Q: The target is a DUF5069 domain-containing protein from a Chloroflexota bacterium.

Target sequence: MSQPPIERPFRPRARDVTVDGVPWIARMSDKAKAFAGGYIDEYIYPCPIDRRVLAQLQLSSEDFIQLAVEAASDEQLAEDVRSHVAELRKAQVA

Starting nanobody, numbered sequentially along the chain: DVQLQESGGGLVQAGGSLRLSCAASGSILSLALIGWWRQAPGKEREFVARILSNGNTLLADSVKGRFTISIDSAENTLALQMNRLKPEDTAVYYCFAYRDDEYWGQGTQVTVSS

Computed backbone of the complex, before any changes:
């Protein structure tokens, strides 16, 4: 007799899920929240792909955790990431 | 390069309270995530609570309403206030921080007797 089912283990959204046309961010957000919540299980945050995407966005892995946890929706998260990049470009020009 | 040191563990009777502290070697406010995990004998390490640099907190369901996590910026410490303790709270409690890497303290024993 098997154990009663445990709540479904954590599984992040697929790599190709887009939010406002932005790939990966949804999956990376799921993992960042799970890491900060102690339920990431077998998945890794930041994995090598996460690190590459974060480097392109000029976001640290820890700053992205805060954005992911605080965003009210995937759309808001994508917008917040874009705003971050825009602010960095503004600061670099100034 | 973050060093974490727990204190405040001990023996307490069920229904009692304890306050754990964790001192950090650098500014605790510079850490993006700092919190507590625990490990009971023969069990896997279990998430207890964490706080983000912006003050956002999360507690595990098993301790919600009984435990409180906070940062004392003047003392540069993380605290875990544990109230209405139960025997099942018996564990080694670890301070945990994240800033590019994971950092762990050595743990402090909490024993709750019935």
């Amino acid at each position: 007799m098997s154990q009663p089912p445990i709540e479904r283990p954590f599984r992040p959204r697929a790599r190709d899920v887009t939010v406002d046309g932005v790939p990966w961010i949804a999956r990376m957000s799921d993992k960042a929240k799970a890491f900060a919540g102690g339920y990431i299980d077998e998945y890794i945050y930041p994995c090598p792909i996460d690190r590459r995407v974060l480097a392109q966005l000029q976001l640290s892995s820890e700053d992205f955790i805060q954005l992911a946890v605080e965003a009210a929706s995937d759309e808001q998260l994508a917008e917040d990431v874009r705003s971050h990049v825009a602010e960095l470009r503004k600061a670099q020009v100034a | 390069d973050v060093q974490l040191q727990e204190s405040g563990g001990g023996l307490v009777q069920a229904g009692g309270s304890l306050r754990l502290s964790c001192a950090a070697s650098g500014s605790i406010l510079s850490l993006a995530l700092i919190g507590w995990w625990r490990q009971a004998p023969g069990k896997e390490r279990e998430f207890v609570a964490r706080i983000l640099s912006n003050g956002n907190t999360l507690l595990a369901d098993s301790v919600k309403g009984r435990f409180t996590i906070s940062i004392d910026s003047a003392e540069n410490t993380l605290a875990l206030q544990m109230n209405r303790l139960k025997p099942e709270d018996t564990a080694v409690y670890y301070c945990f921080a994240y800033r590019d890497d994971e950092y762990w303290g050595q743990g402090t024993q909490v024993t709750v007797s019935s």

A: All structures and effects on binding here are a model's informed guesses, computed rather than measured.

Q: What does S53N+N54T+Y98M do to the nanobody?

A: It is predicted to weaken binding sharply, so the starting design remains the running best. There, Ser53 in CDR2 hydrogen-bonds to target Gln66, while Asn54 touches Gln66 and hydrogen-bonds to Glu70. Tyr98 in CDR3 packs against target Phe35, Glu62 and Ile65 and hydrogen-bonds to Ser61. The candidate has no reliable pose, and the three edits cannot be judged separately.

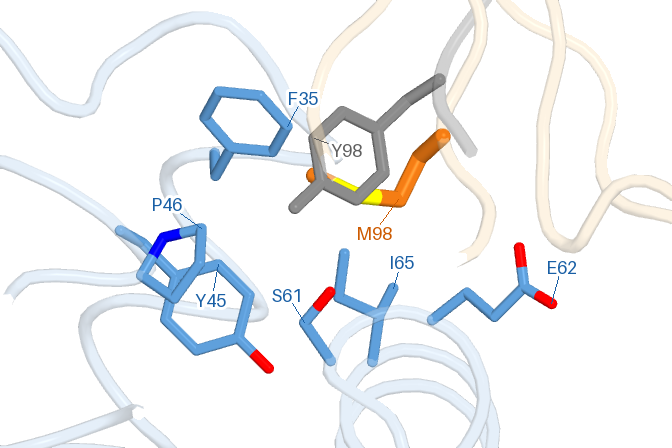
Y98M near target Phe35, Ser61, Glu62 and Ile65, with the old side chain gray, the new one orange and target residues blue. The close-ups each come from a single predicted structure, whose polar contacts are dashed; only those that persist from model to model count as bonds in the text.

Q: How does N54R+D100G fare?

A: The pair is predicted to strengthen binding and becomes the running best. Arg54 still touches target Gln66, and its positive charge forms a salt bridge with Glu70. Gly100 gives up aspartate's salt bridge to target Arg51 but keeps the backbone hydrogen bond to Glu62.

Elsewhere, binder Ala32 gains a backbone hydrogen bond to target Gln66, binder Leu52 adds packing against Ile65 and Gln66, and binder Asn56 loses its hydrogen bond to Glu70. A closer fit to this helix may explain the gain, though neither edit can claim it alone.

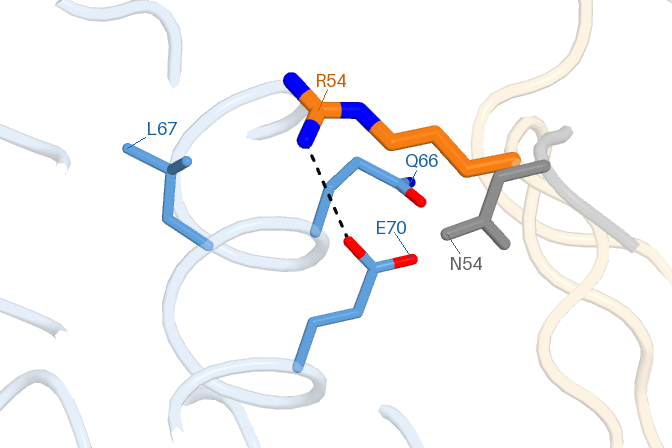
N54R with target Gln66, Leu67 and Glu70.

Q: And R54K on top of that?

A: Binding is predicted to strengthen, making this the running best. Lys54 keeps the positive charge but loses the salt bridge to target Glu70 and only grazes Gln66, while binder Asn56 regains its hydrogen bond to Glu70. These contacts do not clearly explain the gain, but they suggest the salt bridge is dispensable.

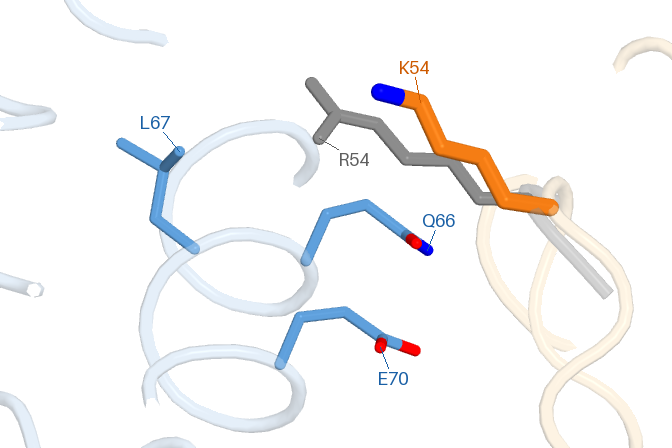
R54K beside target Gln66, Leu67 and Glu70.

Q: What about L58M+Y98L?

A: A large weakening of binding is predicted, and both edits are dropped. Leu58 in CDR2 rests against target Gly37, and methionine is longer and more flexible. Leucine at 98 is still hydrophobic but lacks tyrosine's flat ring and the hydroxyl that could hydrogen-bond to target Ser61. No dependable pose emerges, and either edit could be responsible.

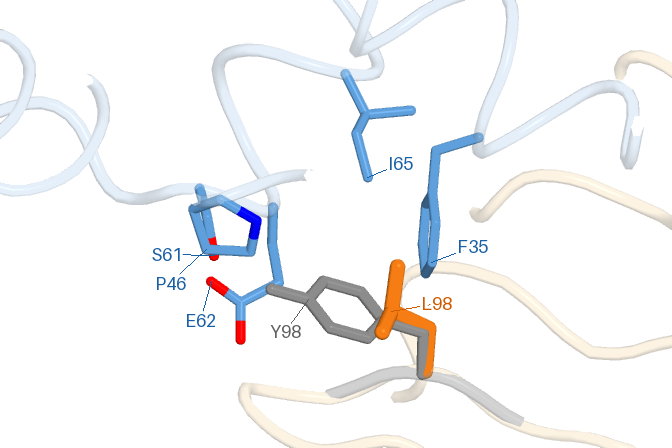
Y98L superimposed on the earlier pose, near target Phe35, Ser61, Glu62 and Ile65.

Q: What happens with L52I+Y98L+G100S?

A: This candidate is predicted to weaken binding greatly and is set aside. In the running best, Leu52 in CDR2 lies against target Ile65, Gln66 and Val69. Here the nanobody sits differently, with only glancing contacts from the edited residues: Ile52 to target Val22 and Leu57, Leu98 to Pro23, Trp24, Ile49 and Val53, and Ser100 to Arg15 and Asp16. Together, these modest-looking edits seem to spoil the original fit.

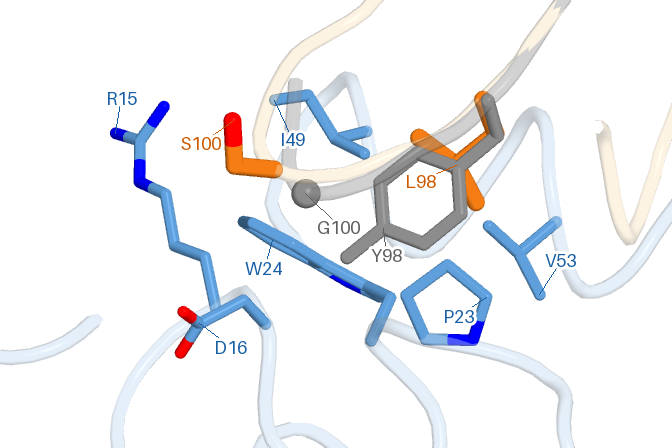
Y98L+G100S with the old binder superimposed on the new pose, near target Arg15, Asp16, Pro23, Trp24, Ile49 and Val53.

Q: How does S53Y+Y98D+E102I compare?

A: It is predicted to weaken binding severely, leaving the running best unchanged. A bulky ring replaces the small serine that bonds to target Gln66. Aspartate at 98 would put a negative charge near target Glu62, and isoleucine replaces CDR3's Glu102, which leans on target Phe35. Crowding and repulsion are both plausible, but there is no trustworthy pose to check.

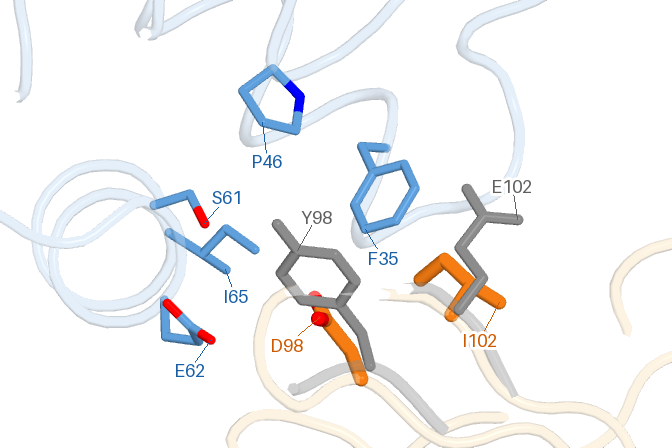
Y98D+E102I superimposed on the earlier pose, near target Phe35, Ser61, Glu62 and Ile65.

Q: What does L52Q do alone?

A: This single edit is predicted to weaken binding drastically and is discarded. Leu52 covers target Ile65 and Val69, two hydrophobic side chains a helical turn apart, along with Gln66. With glutamine, the model cannot settle on a pose. A polar amide is probably a poor partner for that greasy surface.

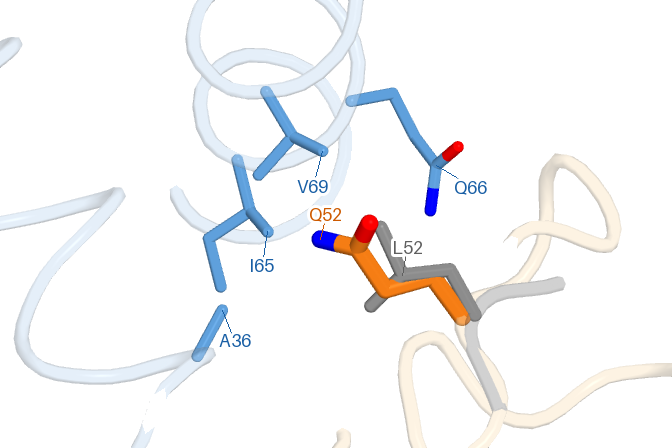
L52Q superimposed on the earlier pose, near target Ala36, Ile65, Gln66 and Val69.

Q: And L52F+E102D?

A: The prediction is a steep weakening of binding, so neither edit stays. Phenylalanine keeps position 52 hydrophobic, but its ring may be too large for leucine's place against target Ile65 and Val69. Aspartate keeps the charge at 102 with a shorter reach toward target Phe35. The placement is uncertain, and the two effects cannot be separated.

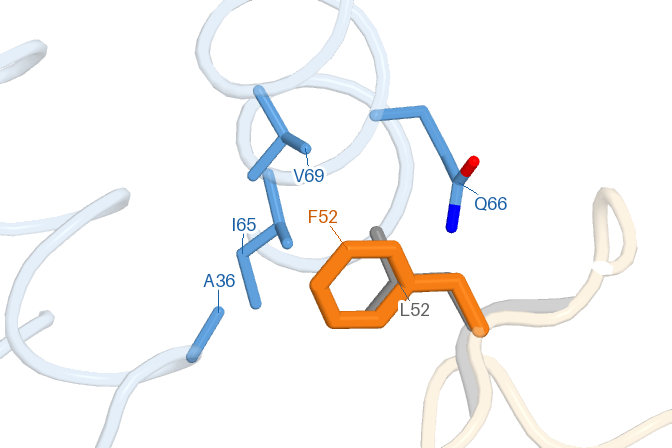
L52F superimposed on the earlier pose, near target Ala36, Ile65, Gln66 and Val69.

Q: What is the effect of Y98K?

A: Binding is predicted to weaken greatly, and Tyr98 stays. Lysine could in principle pair with target Glu62, yet no reliable pose appears. As the only edit, it shows that this position matters. Tyrosine's ring against target Phe35 and Ile65, together with its hydrogen bond to Ser61, probably supplies what a flexible, charged chain cannot.

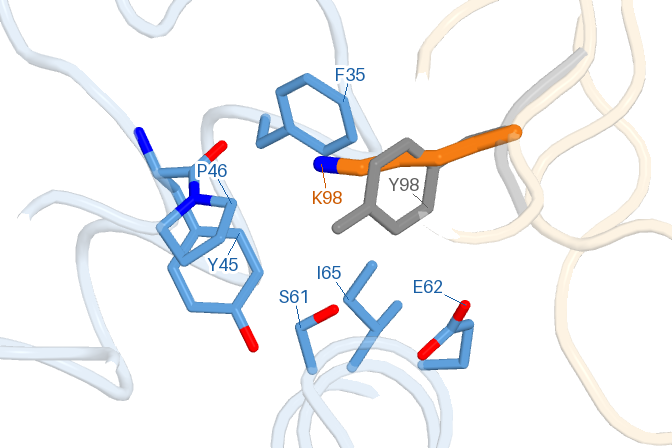
Y98K superimposed on the earlier pose, near target Phe35, Ser61, Glu62 and Ile65.

Q: How about A32S+Y98T?

A: These edits are predicted to weaken binding markedly and are not kept. Ala32 in CDR1 sits against target Glu62, with its backbone bonded to Gln66, and serine adds polarity there. Threonine retains a hydroxyl at 98 but is probably too short to span tyrosine's contacts. Without a convincing pose, serine's share of the loss is unknown.

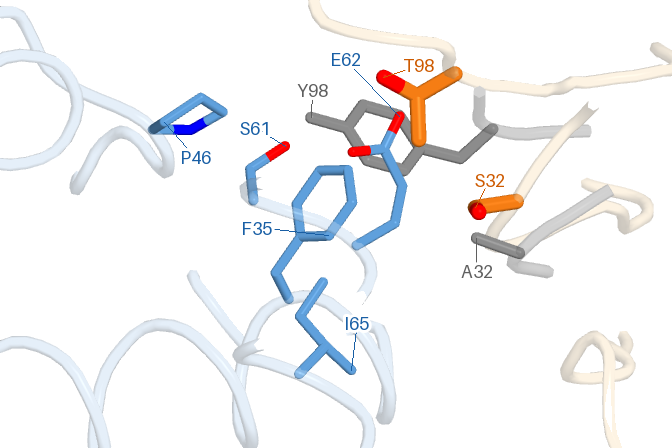
A32S+Y98T with target Phe35, Ser61, Glu62 and Ile65.

Q: What comes of K54D+Y98I?

A: Predicted binding weakens by a wide margin, and the running best stands. Lys54 only brushes target Gln66, but aspartate would bring a negative charge near Glu70. Isoleucine at 98 offers neither a ring for target Phe35 nor a hydroxyl for Ser61. The pose is unresolved, and losing tyrosine might account for that by itself.

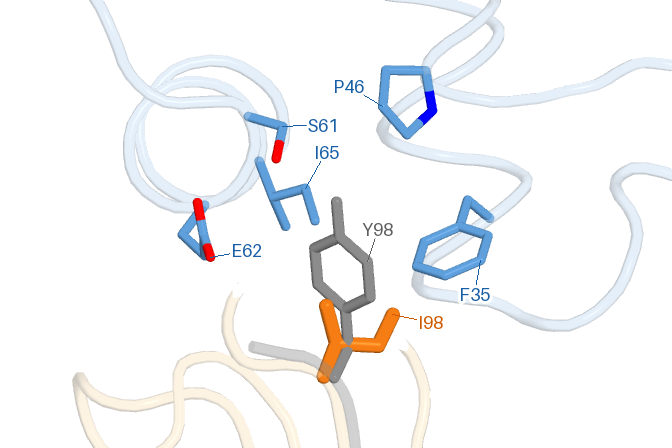
Y98I superimposed on the earlier pose, near target Phe35, Ser61, Glu62 and Ile65.

Q: What does L33I+K54R+R99H do?

A: It is predicted to strengthen binding, and all three edits enter the running best. In CDR1, Ile33 keeps leucine's contact with target Ala36 and adds Phe35. In CDR3, His99 packs against target Glu62, which arginine only skimmed. Arg54 packs against target Gln66 and makes a backbone hydrogen bond with it, while binder Asn56 loses its bond to Glu70.

Snugger packing is a reasonable explanation, though no edit is isolated. Lysine was favored over arginine at 54 earlier, so arginine's return need not be the source of the gain.

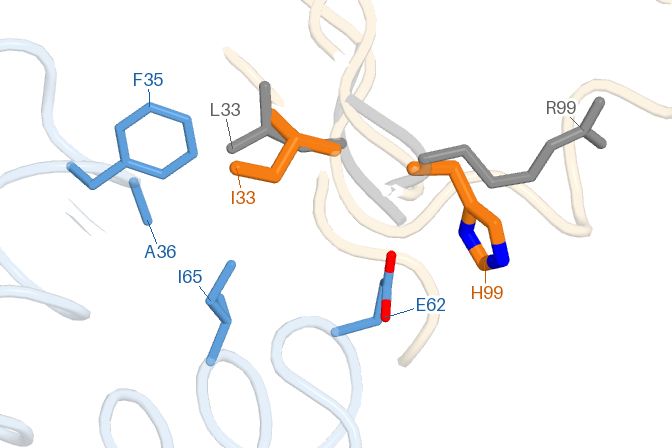
L33I+R99H with target Phe35, Ala36, Glu62 and Ile65.

Q: And L58F by itself?

A: It is predicted to weaken binding heavily, so Leu58 remains. In the running best, this leucine only lightly touches target Ala36 and Gly37, yet phenylalanine leaves no credible pose. Such light contact does not explain the loss. The ring may crowd the target or disturb the nanobody's own CDR2.

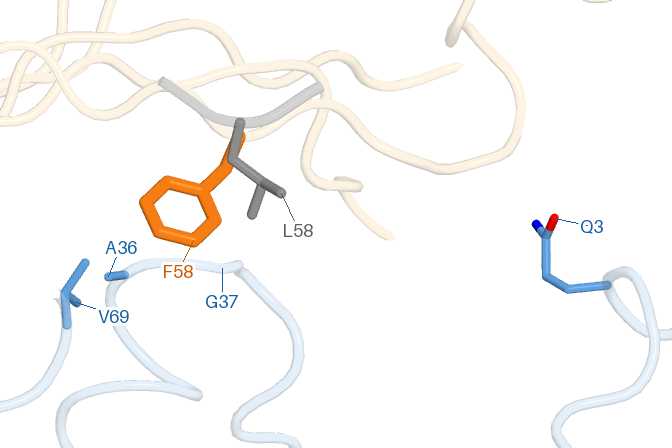
L58F with target Gln3, Ala36, Gly37 and Val69.

Q: How does A32D+R50G+L59Y turn out?

A: A major weakening of binding is predicted, and the candidate is dropped. Aspartate at 32 would face the like charge of target Glu62. Glycine at 50 removes the CDR2 arginine that hydrogen-bonds to the backbone of target Ala36. Binder Leu59 has no consistent target contact to lose. The first two edits are likelier causes, but no firm pose is available.

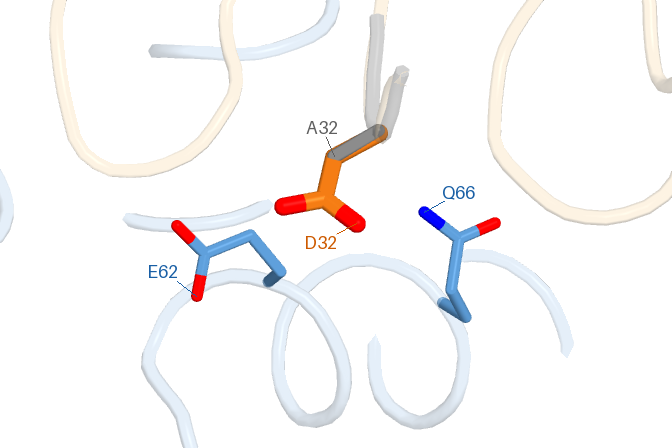
A32D superimposed on the earlier pose, near target Glu62 and Gln66.

Q: What about R54G+E102Y?

A: Together they are predicted to weaken binding substantially, and neither is carried forward. Glycine removes the side chain resting on target Gln66 and may loosen CDR2. Tyrosine at 102 could in principle stack on target Phe35, but needs more room than glutamate. The model finds no dependable arrangement, so the cause stays open.

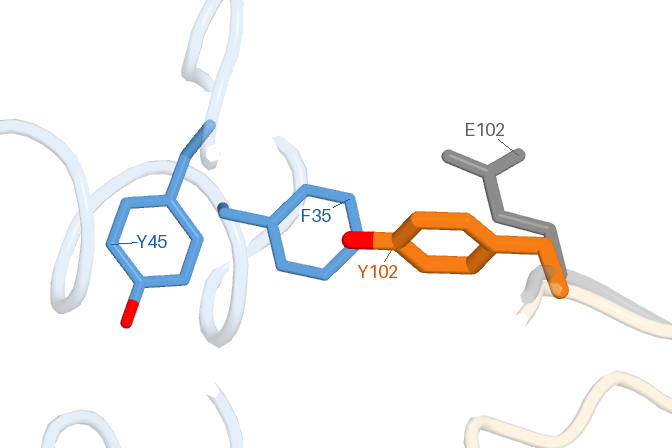
E102Y superimposed on the earlier pose, near target Phe35 and Tyr45.

Q: What happens with S53N+R54H?

A: Binding is predicted to weaken sharply, and the pair is rejected. Asn53 loses serine's hydrogen bond to target Gln66, and His54 loses arginine's packing and backbone bond there, leaving both in only faint contact with it. Binder Leu52 also slips off target Ile65. The edits appear to loosen CDR2's hold on the helix, though their shares are unclear.

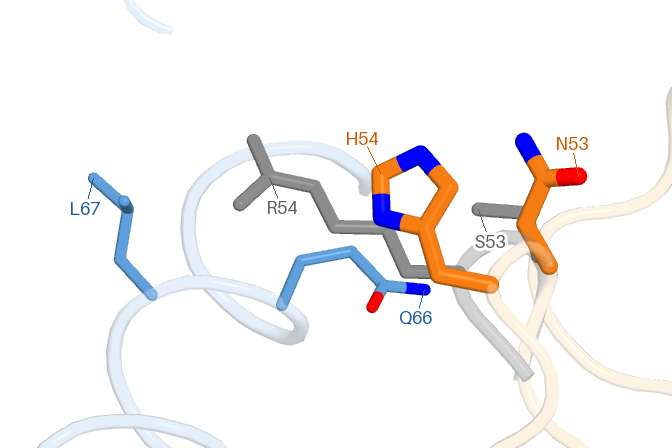
S53N+R54H with target Gln66 and Leu67.

Q: And N56L?

A: This edit is predicted to weaken binding greatly, so Asn56 stays. It lies in CDR2 against target Val69, which might seem to suit leucine, but the candidate has no reliable pose. That contact does not explain the result. Asparagine's polar amide may support the loop's shape or better suit nearby target Glu70.

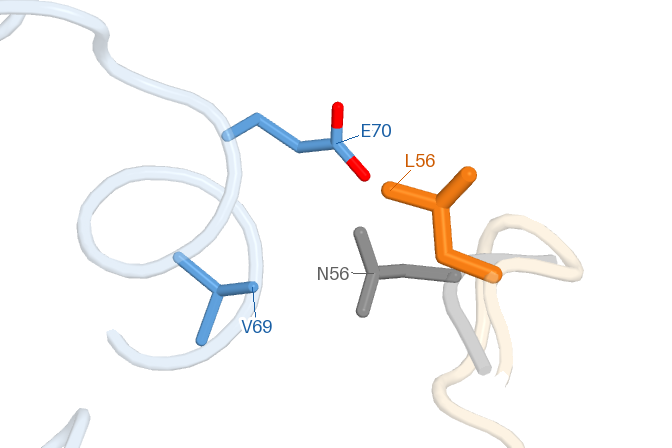
N56L superimposed on the earlier pose, near target Val69 and Glu70.

Q: Which design is best overall?

A: The one carrying L33I+N54R+R99H+D100G. It is predicted to strengthen binding greatly over the start, with a confidently modelled interface.

Its sequence: DVQLQESGGGLVQAGGSLRLSCAASGSILSLAIIGWWRQAPGKEREFVARILSRGNTLLADSVKGRFTISIDSAENTLALQMNRLKPEDTAVYYCFAYHGDEYWGQGTQVTVSS

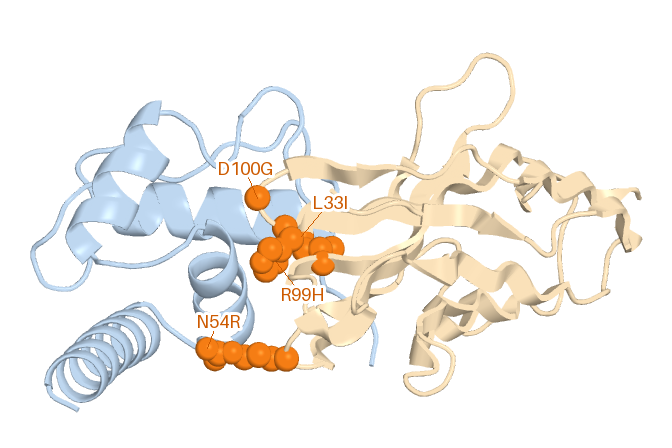
The whole final complex, with the target pale blue, the binder pale orange and side chains that differ from the start as orange spheres.

Q: What does this target want from a binder?

A: The predictions favor covering two neighboring target patches: the helix from Ser61 to Val69, and Phe35 through Gly38. Binder Tyr98 bridges them with ring packing and a hydrogen bond, while Leu52 supplies a medium-sized hydrophobic side chain for target Ile65 and Val69.

Around target Gln66 and Glu62, they favor a small Ala32, a hydrogen-bonding Ser53, arginine or lysine at 54, and His99 and Gly100, although most of these preferences come from combined edits. On the other patch, binder Ile33 and Glu102 meet target Phe35, and binder Arg50 bonds to the backbone of Ala36. Framework Trp37 and Phe47, never varied, cover target Gly38.

The clearest things to avoid are lysine at 98, glutamine at 52, phenylalanine at 58 and leucine at 56, each predicted to weaken binding on its own. More tentatively, the predictions discourage any replacement of Tyr98 and new negative charges facing target Glu62 or Glu70.